A nanobody against a P27 family phage terminase small subunit

An arginine marked this site, a long, positively charged side chain on a helical surface rich in leucine. The target was a phage terminase small subunit of the P27 family from Gammaproteobacteria, possibly one domain of it, and the binder was a nanobody. All structures and binding effects here came from computation rather than experiment.

Target sequence: MTESKVVPFKSARPPSELSSEARKLWSEILADYEIDDAGGLAMLRQLCETLDRLRECQKALKADGLTVKGYRGQPRPHPLLKTESECRRQMLACYRALNLDPLE

Starting nanobody: QVQLVESGGGLVQPGGSLRLSCAASGSFSPLDAMGWYRQAPGKQRELVAHIEMFDTTIYADSVKGRFTISRDNAKNTVYLQMNSLKPEDTAVYYCNEGDLYDYYSGDDDDDDYDSWGQGTQVTVSS

A model of the two together, with the target as the first chain:
């Protein structure tokens, strides 16, 4: 049987825990791409959840600055810089795994 | 092998403006994090501005409100618009690809910041 085209707005709803920005990303991707398998939808969920985590890290970094004082008063990297780096790499990996065009 | 080329530097009077360009060649992904750095004579290289996926930006305190980082994904180019320039902004400006954790953590692991281009000179003098 030939697989029918999936209509994104009727086939999968974003997880309710996502921010409004992440829910918008979810909906925009499904409007433009055919993602209807469990693996693809799991990857889309991961992408959107990682966006929310990235925004939390960025908010904290904006408020705290990029460095914190070490025990000797010397500047040291903010702990969330590593988390932000991992979020970025994970989002990029999700984009590539889903064959998305990054922000043309 | 991504190559980065800085351009747009020059001599400008205090209060003036310049726009720096960092053009990527090859297969550079526009989702990769990129940043502008500067090094004045006798000083350590410092972060100026950084842009991440979805155009989130981070600025050094010394340039907030005066400099704007942006990117044009169609051209694989990152820009630094520098307004209200001051003599203390005089430096060679470099761009580099990589995230801030790798920059600040330095020599502990794989170091994406081992290679820097020639940069572009910005001179602000009265």
């Amino acid at each position: 049987m030939t697989e029918s085209k999936v209509v994104p707005f009727k086939s999968a709803r974003p997880p309710s825990e996502l921010s409004s920005e992440a829910r918008k990303l979810w909906s925009e991707i499904l409007a433009d791409y055919e993602i209807d398998d469990a693996g693809g939808l799991a990857m889309l969920r991961q992408l959107c959840e990682t966006l929310d985590r990235l925004r939390e890290c960025q908010k904290a970094l904006k408020a705290d600055g990029l460095t914190v004082k070490g025990y000797r008063g010397q500047p040291r990297p903010h702990p969330l810089l590593k988390t932000e780096s991992e979020c970025r790499r994970q989002m990029l990996a999700c984009y590539r795994a889903l064959n998305l065009d990054p922000l043309e | 092998q991504v190559q980065l080329v800085e351009s747009g530097g020059g001599l400008v009077q205090p209060g003036g403006s310049l726009r720096l360009s960092c053009a990527a060649s090859g297969s550079f992904s526009p989702l990769d994090a990129m940043g502008w750095y500067r090094q004045a004579p006798g000083k350590q290289r410092e972060l100026v501005a950084h842009i991440e996926m979805f155009d989130t930006t981070i600025y050094a305190d010394s340039v907030k409100g005066r400099f704007t980082i942006s990117r044009d994904n169609a051209k694989n180019t990152v820009y630094l618009q520098m307004n209200s320039l001051k003599p203390e902004d005089t430096a060679v400006y470099y761009c580099n690809e990589g995230d801030l954790y790798d920059y600040y953590s330095g020599d502990d692991d794989d170091d994406d910041y081992d290679s820097w281009g020639q940069g572009t000179q910005v001179t602000v003098s009265s």

Numbering ran sequentially along each chain, without an antibody scheme. That arginine, the target's Arg88, began in a salt bridge with the nanobody's Asp99 in CDR3. Every edit was made in the nanobody, and each design was compared with its parent, the best design so far.

Design 1. Together, I58W, D99Y and Y101I were predicted to weaken binding, and no reliable pose emerged. In the parent, Ile58 of CDR2 rested on the target's Leu66, while Tyr101 of CDR3 covered its Leu81, Lys82 and Ser85. Asp99 hydrogen-bonded to the target's Ser85 besides pairing with Arg88. Tyrosine could not supply that negative charge, one possible cost among several.

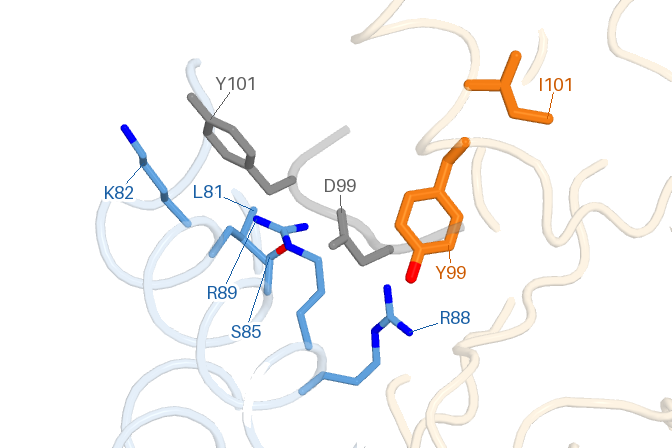
D99Y and Y101I are overlaid on the parent's pose near the target's Leu81, Ser85 and Arg88, with old side chains gray, new ones orange and target residues blue. Each close-up shows one of several predicted models, with close polar atoms joined by dashes; the description keeps to bonds found in a majority of the models.

Design 2. L31F, M53F and L100K were predicted to be damaging, leaving the placement uncertain. Leu31 of CDR1 had touched the target's Leu92, Tyr95 and Leu103, and Met53 of CDR2 its Met91 and Leu92. Rigid rings may have fitted poorly there, and lysine brought charge where Leu100 of CDR3 had met the target's Leu66 and Leu81.

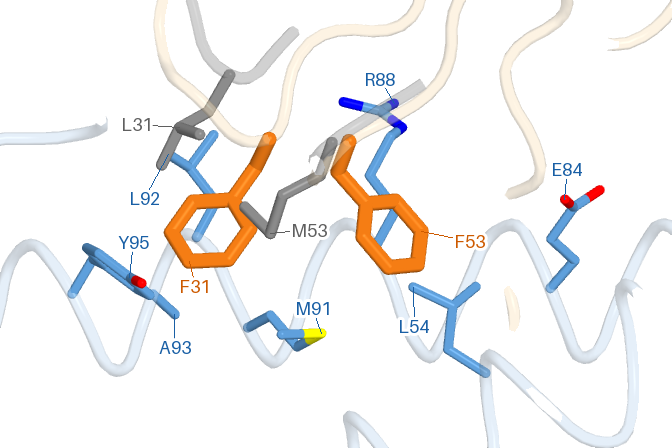
M53F and L31F appear on the parent's pose beside the target's Met91, Leu92 and Tyr95.

Design 3. The pair P30L and Y104K was predicted to destabilize the complex, with no dependable pose. Pro30 of CDR1 had leaned on the target's Pro102, and Tyr104 of CDR3 had spanned its Leu66, Thr67, Pro77 and Leu81. Lysine seemed a poor substitute on that largely nonpolar patch, though losing proline could also have loosened CDR1.

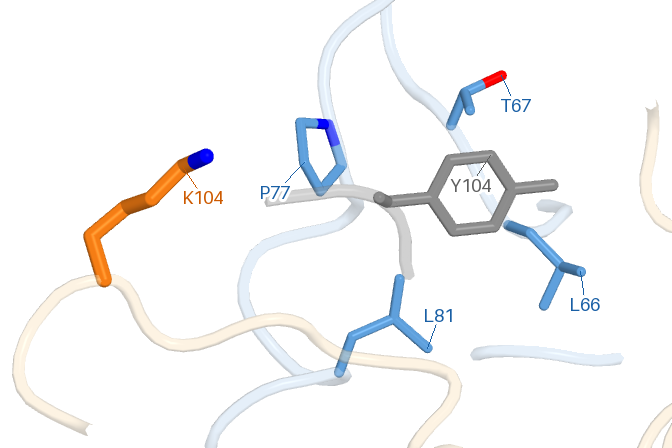
Y104K is superimposed on the parent's pose by the target's Leu66, Thr67, Pro77 and Leu81.

Design 4. With L100P and Y101R, binding was predicted to weaken, and the arrangement was unresolved. Both original residues had lain against the target's Leu81. Proline may have distorted CDR3, while arginine put a positive charge near the target's Lys82.

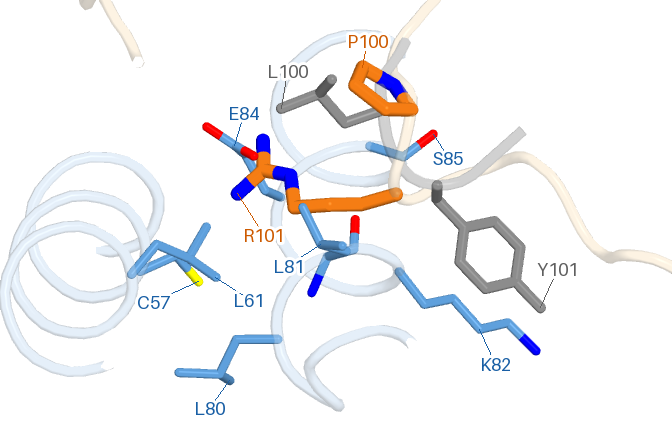
Y101R and L100P are laid onto the parent's pose near the target's Leu81, Lys82 and Ser85.

Design 5. L31F and L100W were predicted to be damaging, and gave no trustworthy pose. Both replaced leucines that had nestled against target leucines. The side chains stayed hydrophobic, so size or shape was the likelier difficulty.

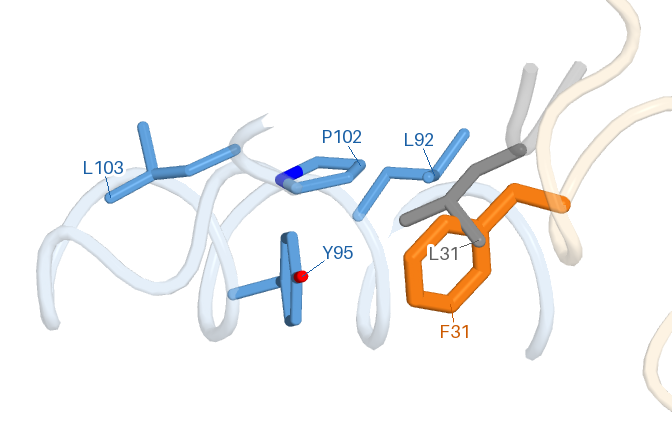
L31F is shown with the target's Leu92, Tyr95, Pro102 and Leu103.

Design 6. Combining D32Q, A33P and T56I was predicted to destabilize the complex, whose geometry remained doubtful. The CDR1 residues Asp32 and Ala33 had made no lasting contact. Thr56 of CDR2 had touched the target's Gln58 and hydrogen-bonded to its Arg55, a bond that isoleucine's side chain could not make.

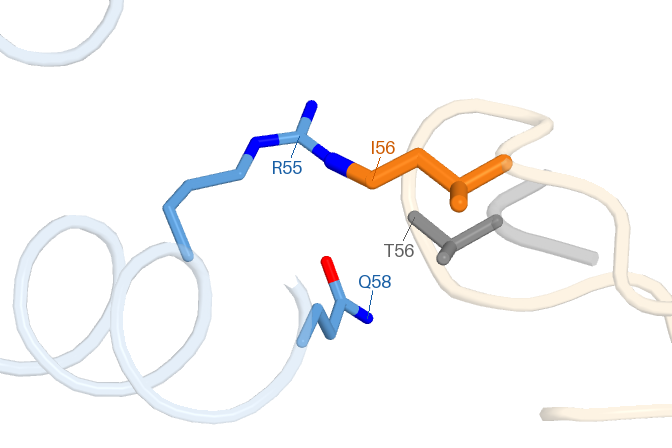
T56I is drawn beside the target's Arg55 and Gln58.

Design 7. A33P and T56M were predicted to strengthen binding, and this design became the parent. Pro33 grazed the target's Arg88, and Met56 traded threonine's hydrogen bond for packing against the target's Leu54 and Arg55. The nanobody's Phe54 also reached the target's Leu25, while Asp99 shifted its packing from Ser85 to Arg88. Flexible methionine or a stiffer CDR1 could have helped. Either way, the lost bond alone seemed insufficient to explain design 6.

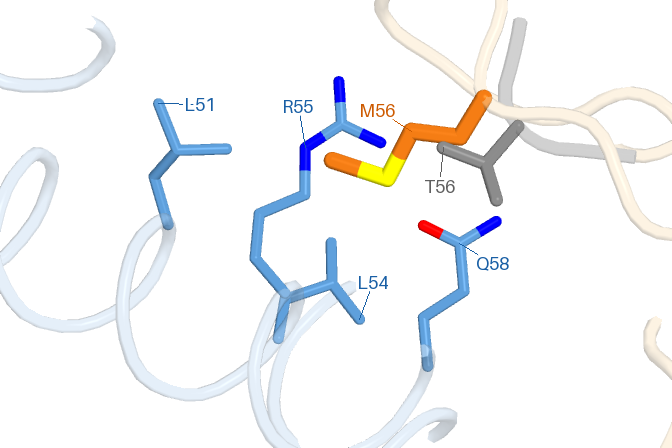
T56M is shown among the target's Leu51, Leu54, Arg55 and Gln58.

Design 8. E52D, L100T and Y104E were predicted to weaken binding greatly, and no convincing pose was found. Glu52 of CDR2 had bridged to the target's Arg88, despite the like charge of its Glu84 nearby. Shorter aspartate may not have reached, and both CDR3 edits withdrew nonpolar surface from the target's Leu81.

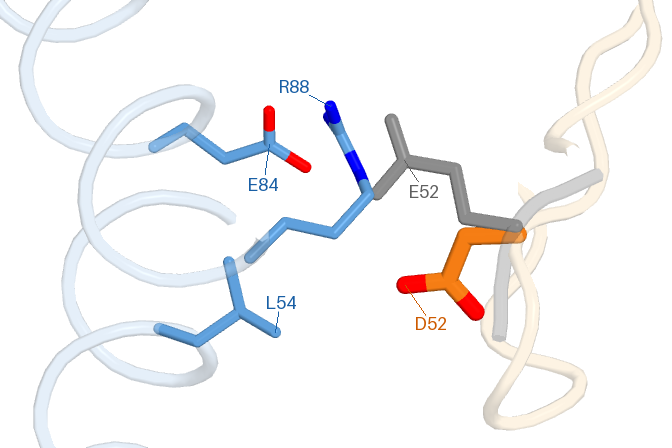
E52D is overlaid on the parent's pose by the target's Leu54, Glu84 and Arg88.

Design 9. E52R with Y104S was predicted to be severely damaging, with the placement unclear. Reversing the charge might have suited the target's Glu84, but it set arginine against the target's Arg88. Serine also lacked the ring that had covered the target's Pro77 and Leu81.

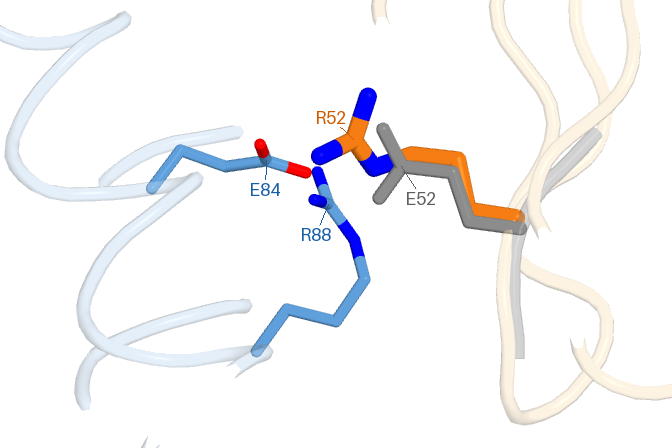
E52R appears on the parent's pose with the target's Glu84 and Arg88.

Design 10. F28Y and D32N in CDR1, with D107Y in CDR3, were predicted to destabilize the complex. None of these positions steadily touched the target before or after. Elsewhere, Met53 gained the target's Leu54, but Met56 lost its Leu54 and Arg55, and Phe54 lost its Leu25. The contacts did not reveal how the edits caused this.

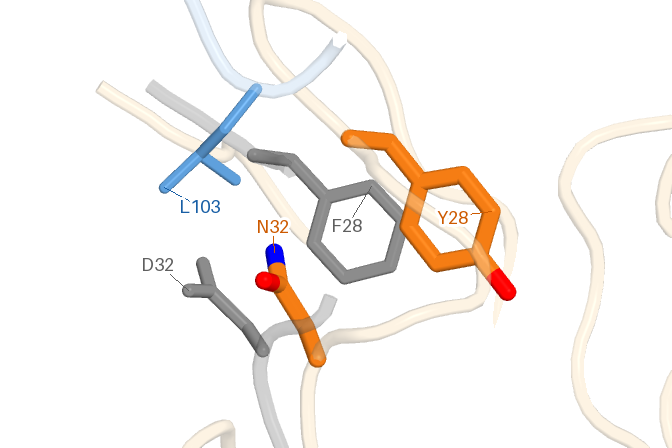
F28Y and D32N are shown with the target's Leu103.

Design 11. For L31I and F54N, the prediction was much weaker binding, without a settled pose. Leu31 had met the target's Leu92 and Pro102. Phe54 of CDR2 had sat among the target's Leu25, Leu51, Met91, Tyr95 and Leu103, hydrophobic surroundings that small, polar asparagine probably filled badly.

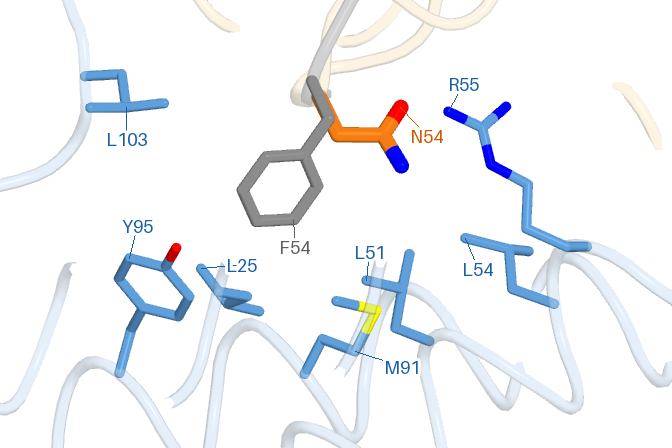
F54N is placed on the parent's pose amid the target's Leu51, Met91, Tyr95 and Leu103.

Design 12. L100Y and Y101R were predicted to destabilize the complex substantially, and its geometry was uncertain. Tyrosine may have crowded the place where Leu100 met the target's Leu81. As in design 4, arginine replaced a ring beside the target's Lys82, but again it was not tested alone.

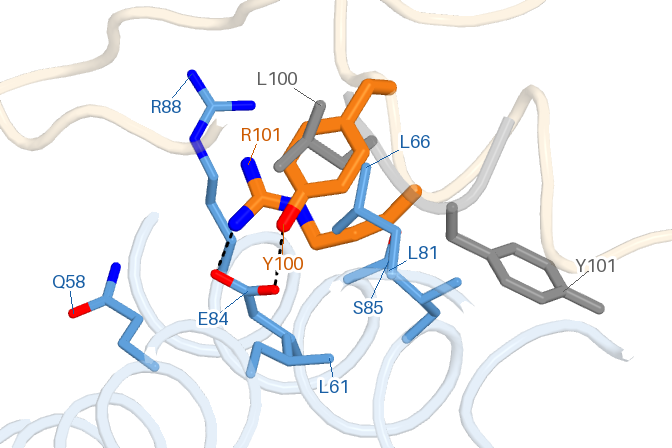
Y101R and L100Y are drawn near the target's Leu66, Leu81, Ser85 and Arg88.

Design 13. M56T, L100Y and Y104F were predicted to be highly damaging, yielding no credible pose. The first edit removed the methionine that had lain on the target's Leu54 and Arg55. Y104F kept the ring over the target's Pro77 and Leu81 and removed only a hydroxyl, so its own cost could not be judged beside the bulkier Tyr100.

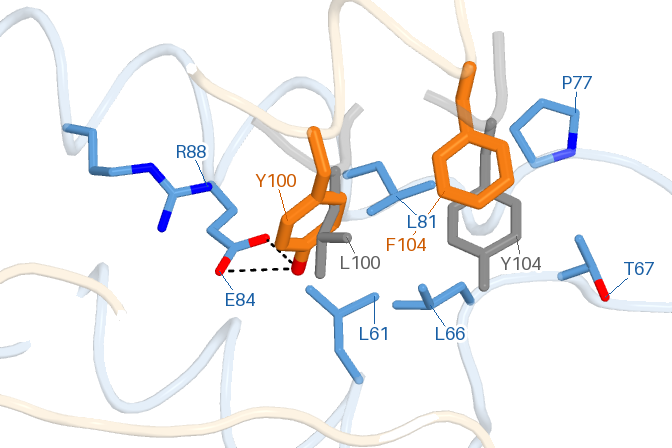
Y104F and L100Y are shown with the target's Leu66, Thr67, Pro77 and Leu81.

Design 14. T57Y and Y101L were predicted to weaken binding sharply, leaving the pose in doubt. Thr57 of CDR2 had only brushed the target's Gln58 and Lys62, perhaps with little room for a ring. Leucine may have covered the target's Leu81, Lys82 and Ser85 less well than Tyr101.

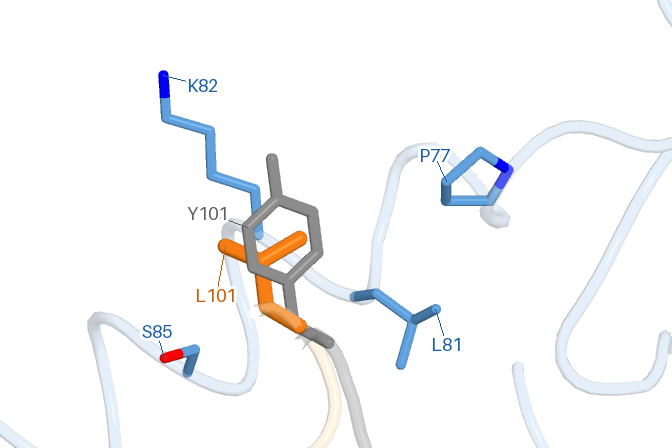
Y101L is drawn beside the target's Pro77, Leu81, Lys82 and Ser85.

Design 15. P30R, L31R and D99N were predicted to be very damaging, and no firm placement emerged. The arginines replaced nonpolar residues that had contacted the target's Leu92, Pro102, Leu103 and Glu104. Asparagine gave up Asp99's salt bridges to the target's Arg88 and Arg89. Every edit made the nanobody more positive, plausibly a liability near those arginines.

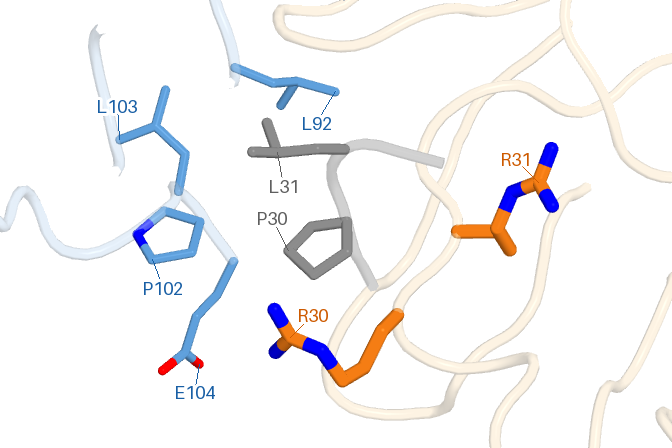
L31R and P30R are overlaid on the parent's pose near the target's Leu92, Pro102, Leu103 and Glu104.

Design 16. P30A, F54M and Y104I were predicted to weaken binding. Ala30 lost proline's hold on the target's Leu103 and Glu104. Met54 kept the target's Leu51 and gained a backbone hydrogen bond to its Arg55, but left Leu25, Met91, Tyr95 and Leu103. Ile104 retained the old patch except for the target's Thr67. Met56 and Asp99 lost packing too, suggesting a generally looser fit.

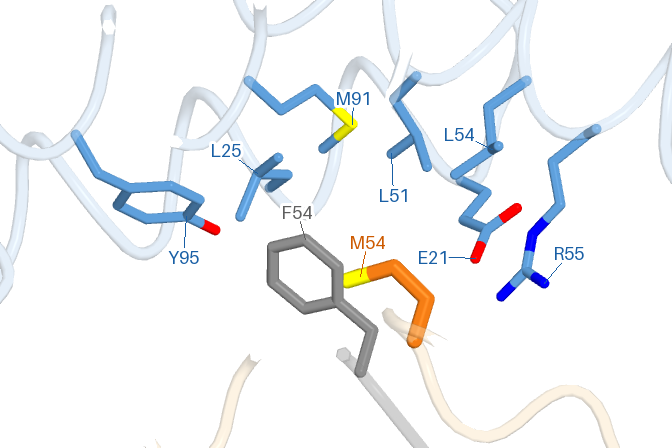
F54M is shown among the target's Leu51, Arg55, Met91 and Tyr95.

Design 17. F28Y, D32N and I58Y were predicted to be advantageous, and all were carried forward. Tyr28 made no steady contact, and Asn32 skimmed the target's Leu92. Where Ile58 had touched only the target's Leu66, Tyr58 added its Leu61 and Glu84 and hydrogen-bonded to that glutamate. Thr57 gained a backbone hydrogen bond to the target's Lys62, though Phe54 lost Leu25. Design 10 had shared the CDR1 edits, so the comparison pointed to tyrosine's combination of ring and hydroxyl at position 58, although dropping D107Y also distinguished them.

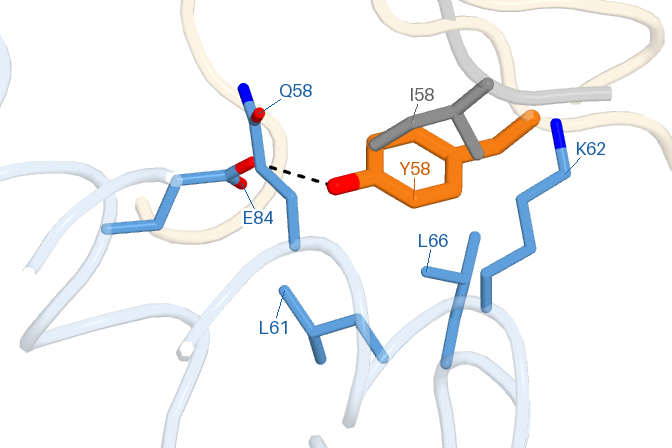
I58Y is drawn with the target's Leu61, Lys62, Leu66 and Glu84.

Design 18. M56S and T57D were predicted to stabilize the complex, making this the new parent. Met56 had by then rested on the target's Gln58, a contact that serine preserved. Asp57 kept the backbone hydrogen bond to the target's Lys62 and added a salt bridge. Met53 gained a backbone hydrogen bond to the target's Gln58, and Tyr58 settled against Lys62. Charge pairing was an appealing explanation, but the smaller serine may also have let CDR2 approach more closely.

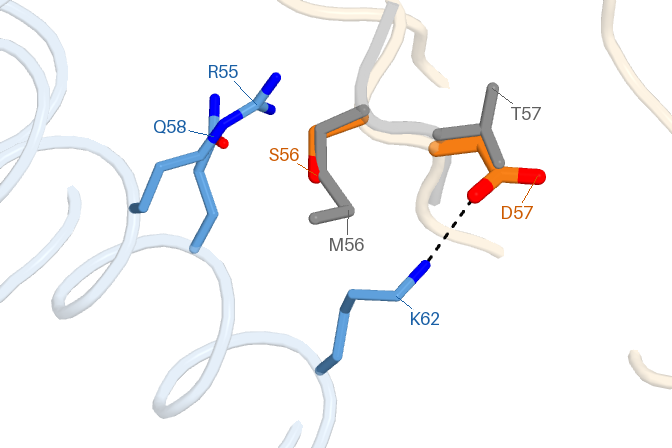
M56S and T57D are shown beside the target's Arg55, Gln58 and Lys62.

Design 19. L31P, Y58H and L100Y were predicted to destabilize the complex severely, with no secure pose. Leu31 had touched the target's Pro102 and Leu103, and Leu100 its Leu66 and Leu81. Proline and tyrosine may have disturbed those fits, while histidine probably could not reproduce Tyr58's reach across the target's Leu61, Lys62, Leu66 and Glu84.

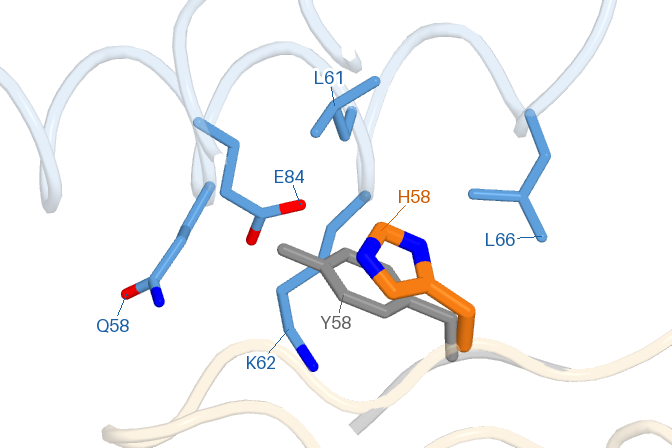
Y58H is superimposed on the parent's pose by the target's Leu61, Lys62, Leu66 and Glu84.

Design 18 was the best overall, carrying F28Y, D32N, A33P, T56S, T57D and I58Y. It was predicted to bind far more strongly than the starting nanobody, although its modelled interface was only moderately confident.

Final nanobody: QVQLVESGGGLVQPGGSLRLSCAASGSYSPLNPMGWYRQAPGKQRELVAHIEMFDSDYYADSVKGRFTISRDNAKNTVYLQMNSLKPEDTAVYYCNEGDLYDYYSGDDDDDDYDSWGQGTQVTVSS

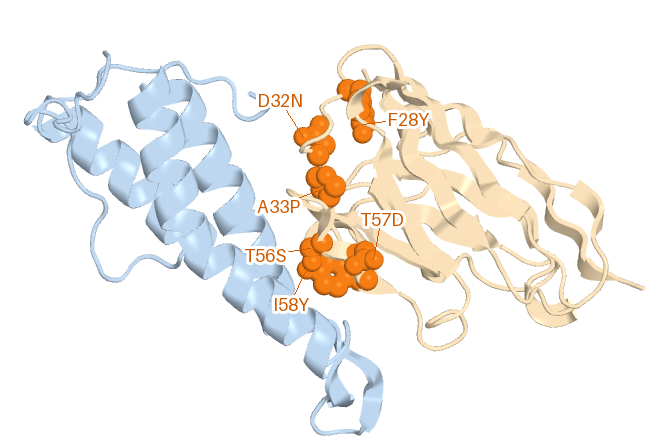
The whole final complex is shown with the target pale blue, the nanobody pale orange and side chains that differ from the start as orange spheres.

The predictions favored acidic side chains facing the target's basic ones: Glu52 at Arg88, Asp99 at Arg88 and Arg89, Asp102 at Arg89, and Asp57 at Lys62. They favored tyrosine at nanobody position 58, where it could both pack on the target's leucines and hydrogen-bond to its Glu84. Position 56 appeared adaptable, with methionine and serine each occurring in an improved design.

Nonpolar packing carried much of the rest. The nanobody's Met53 and Phe54 covered the target's Leu51, Leu54, Met91 and Leu92, while Pro30 and Leu31 met its Pro102 and Leu103, and Pro33 rested on its Arg88. Leu100, Tyr101 and Tyr104 gathered around the target's Leu81. The predictions disfavored designs that put charge on these nonpolar positions, enlarged the leucines at 31 and 100, removed the rings at 54, 101 and 104, or neutralized or reversed the acids facing Arg88. Because edits always came in groups, these preferences remained inferences about individual positions.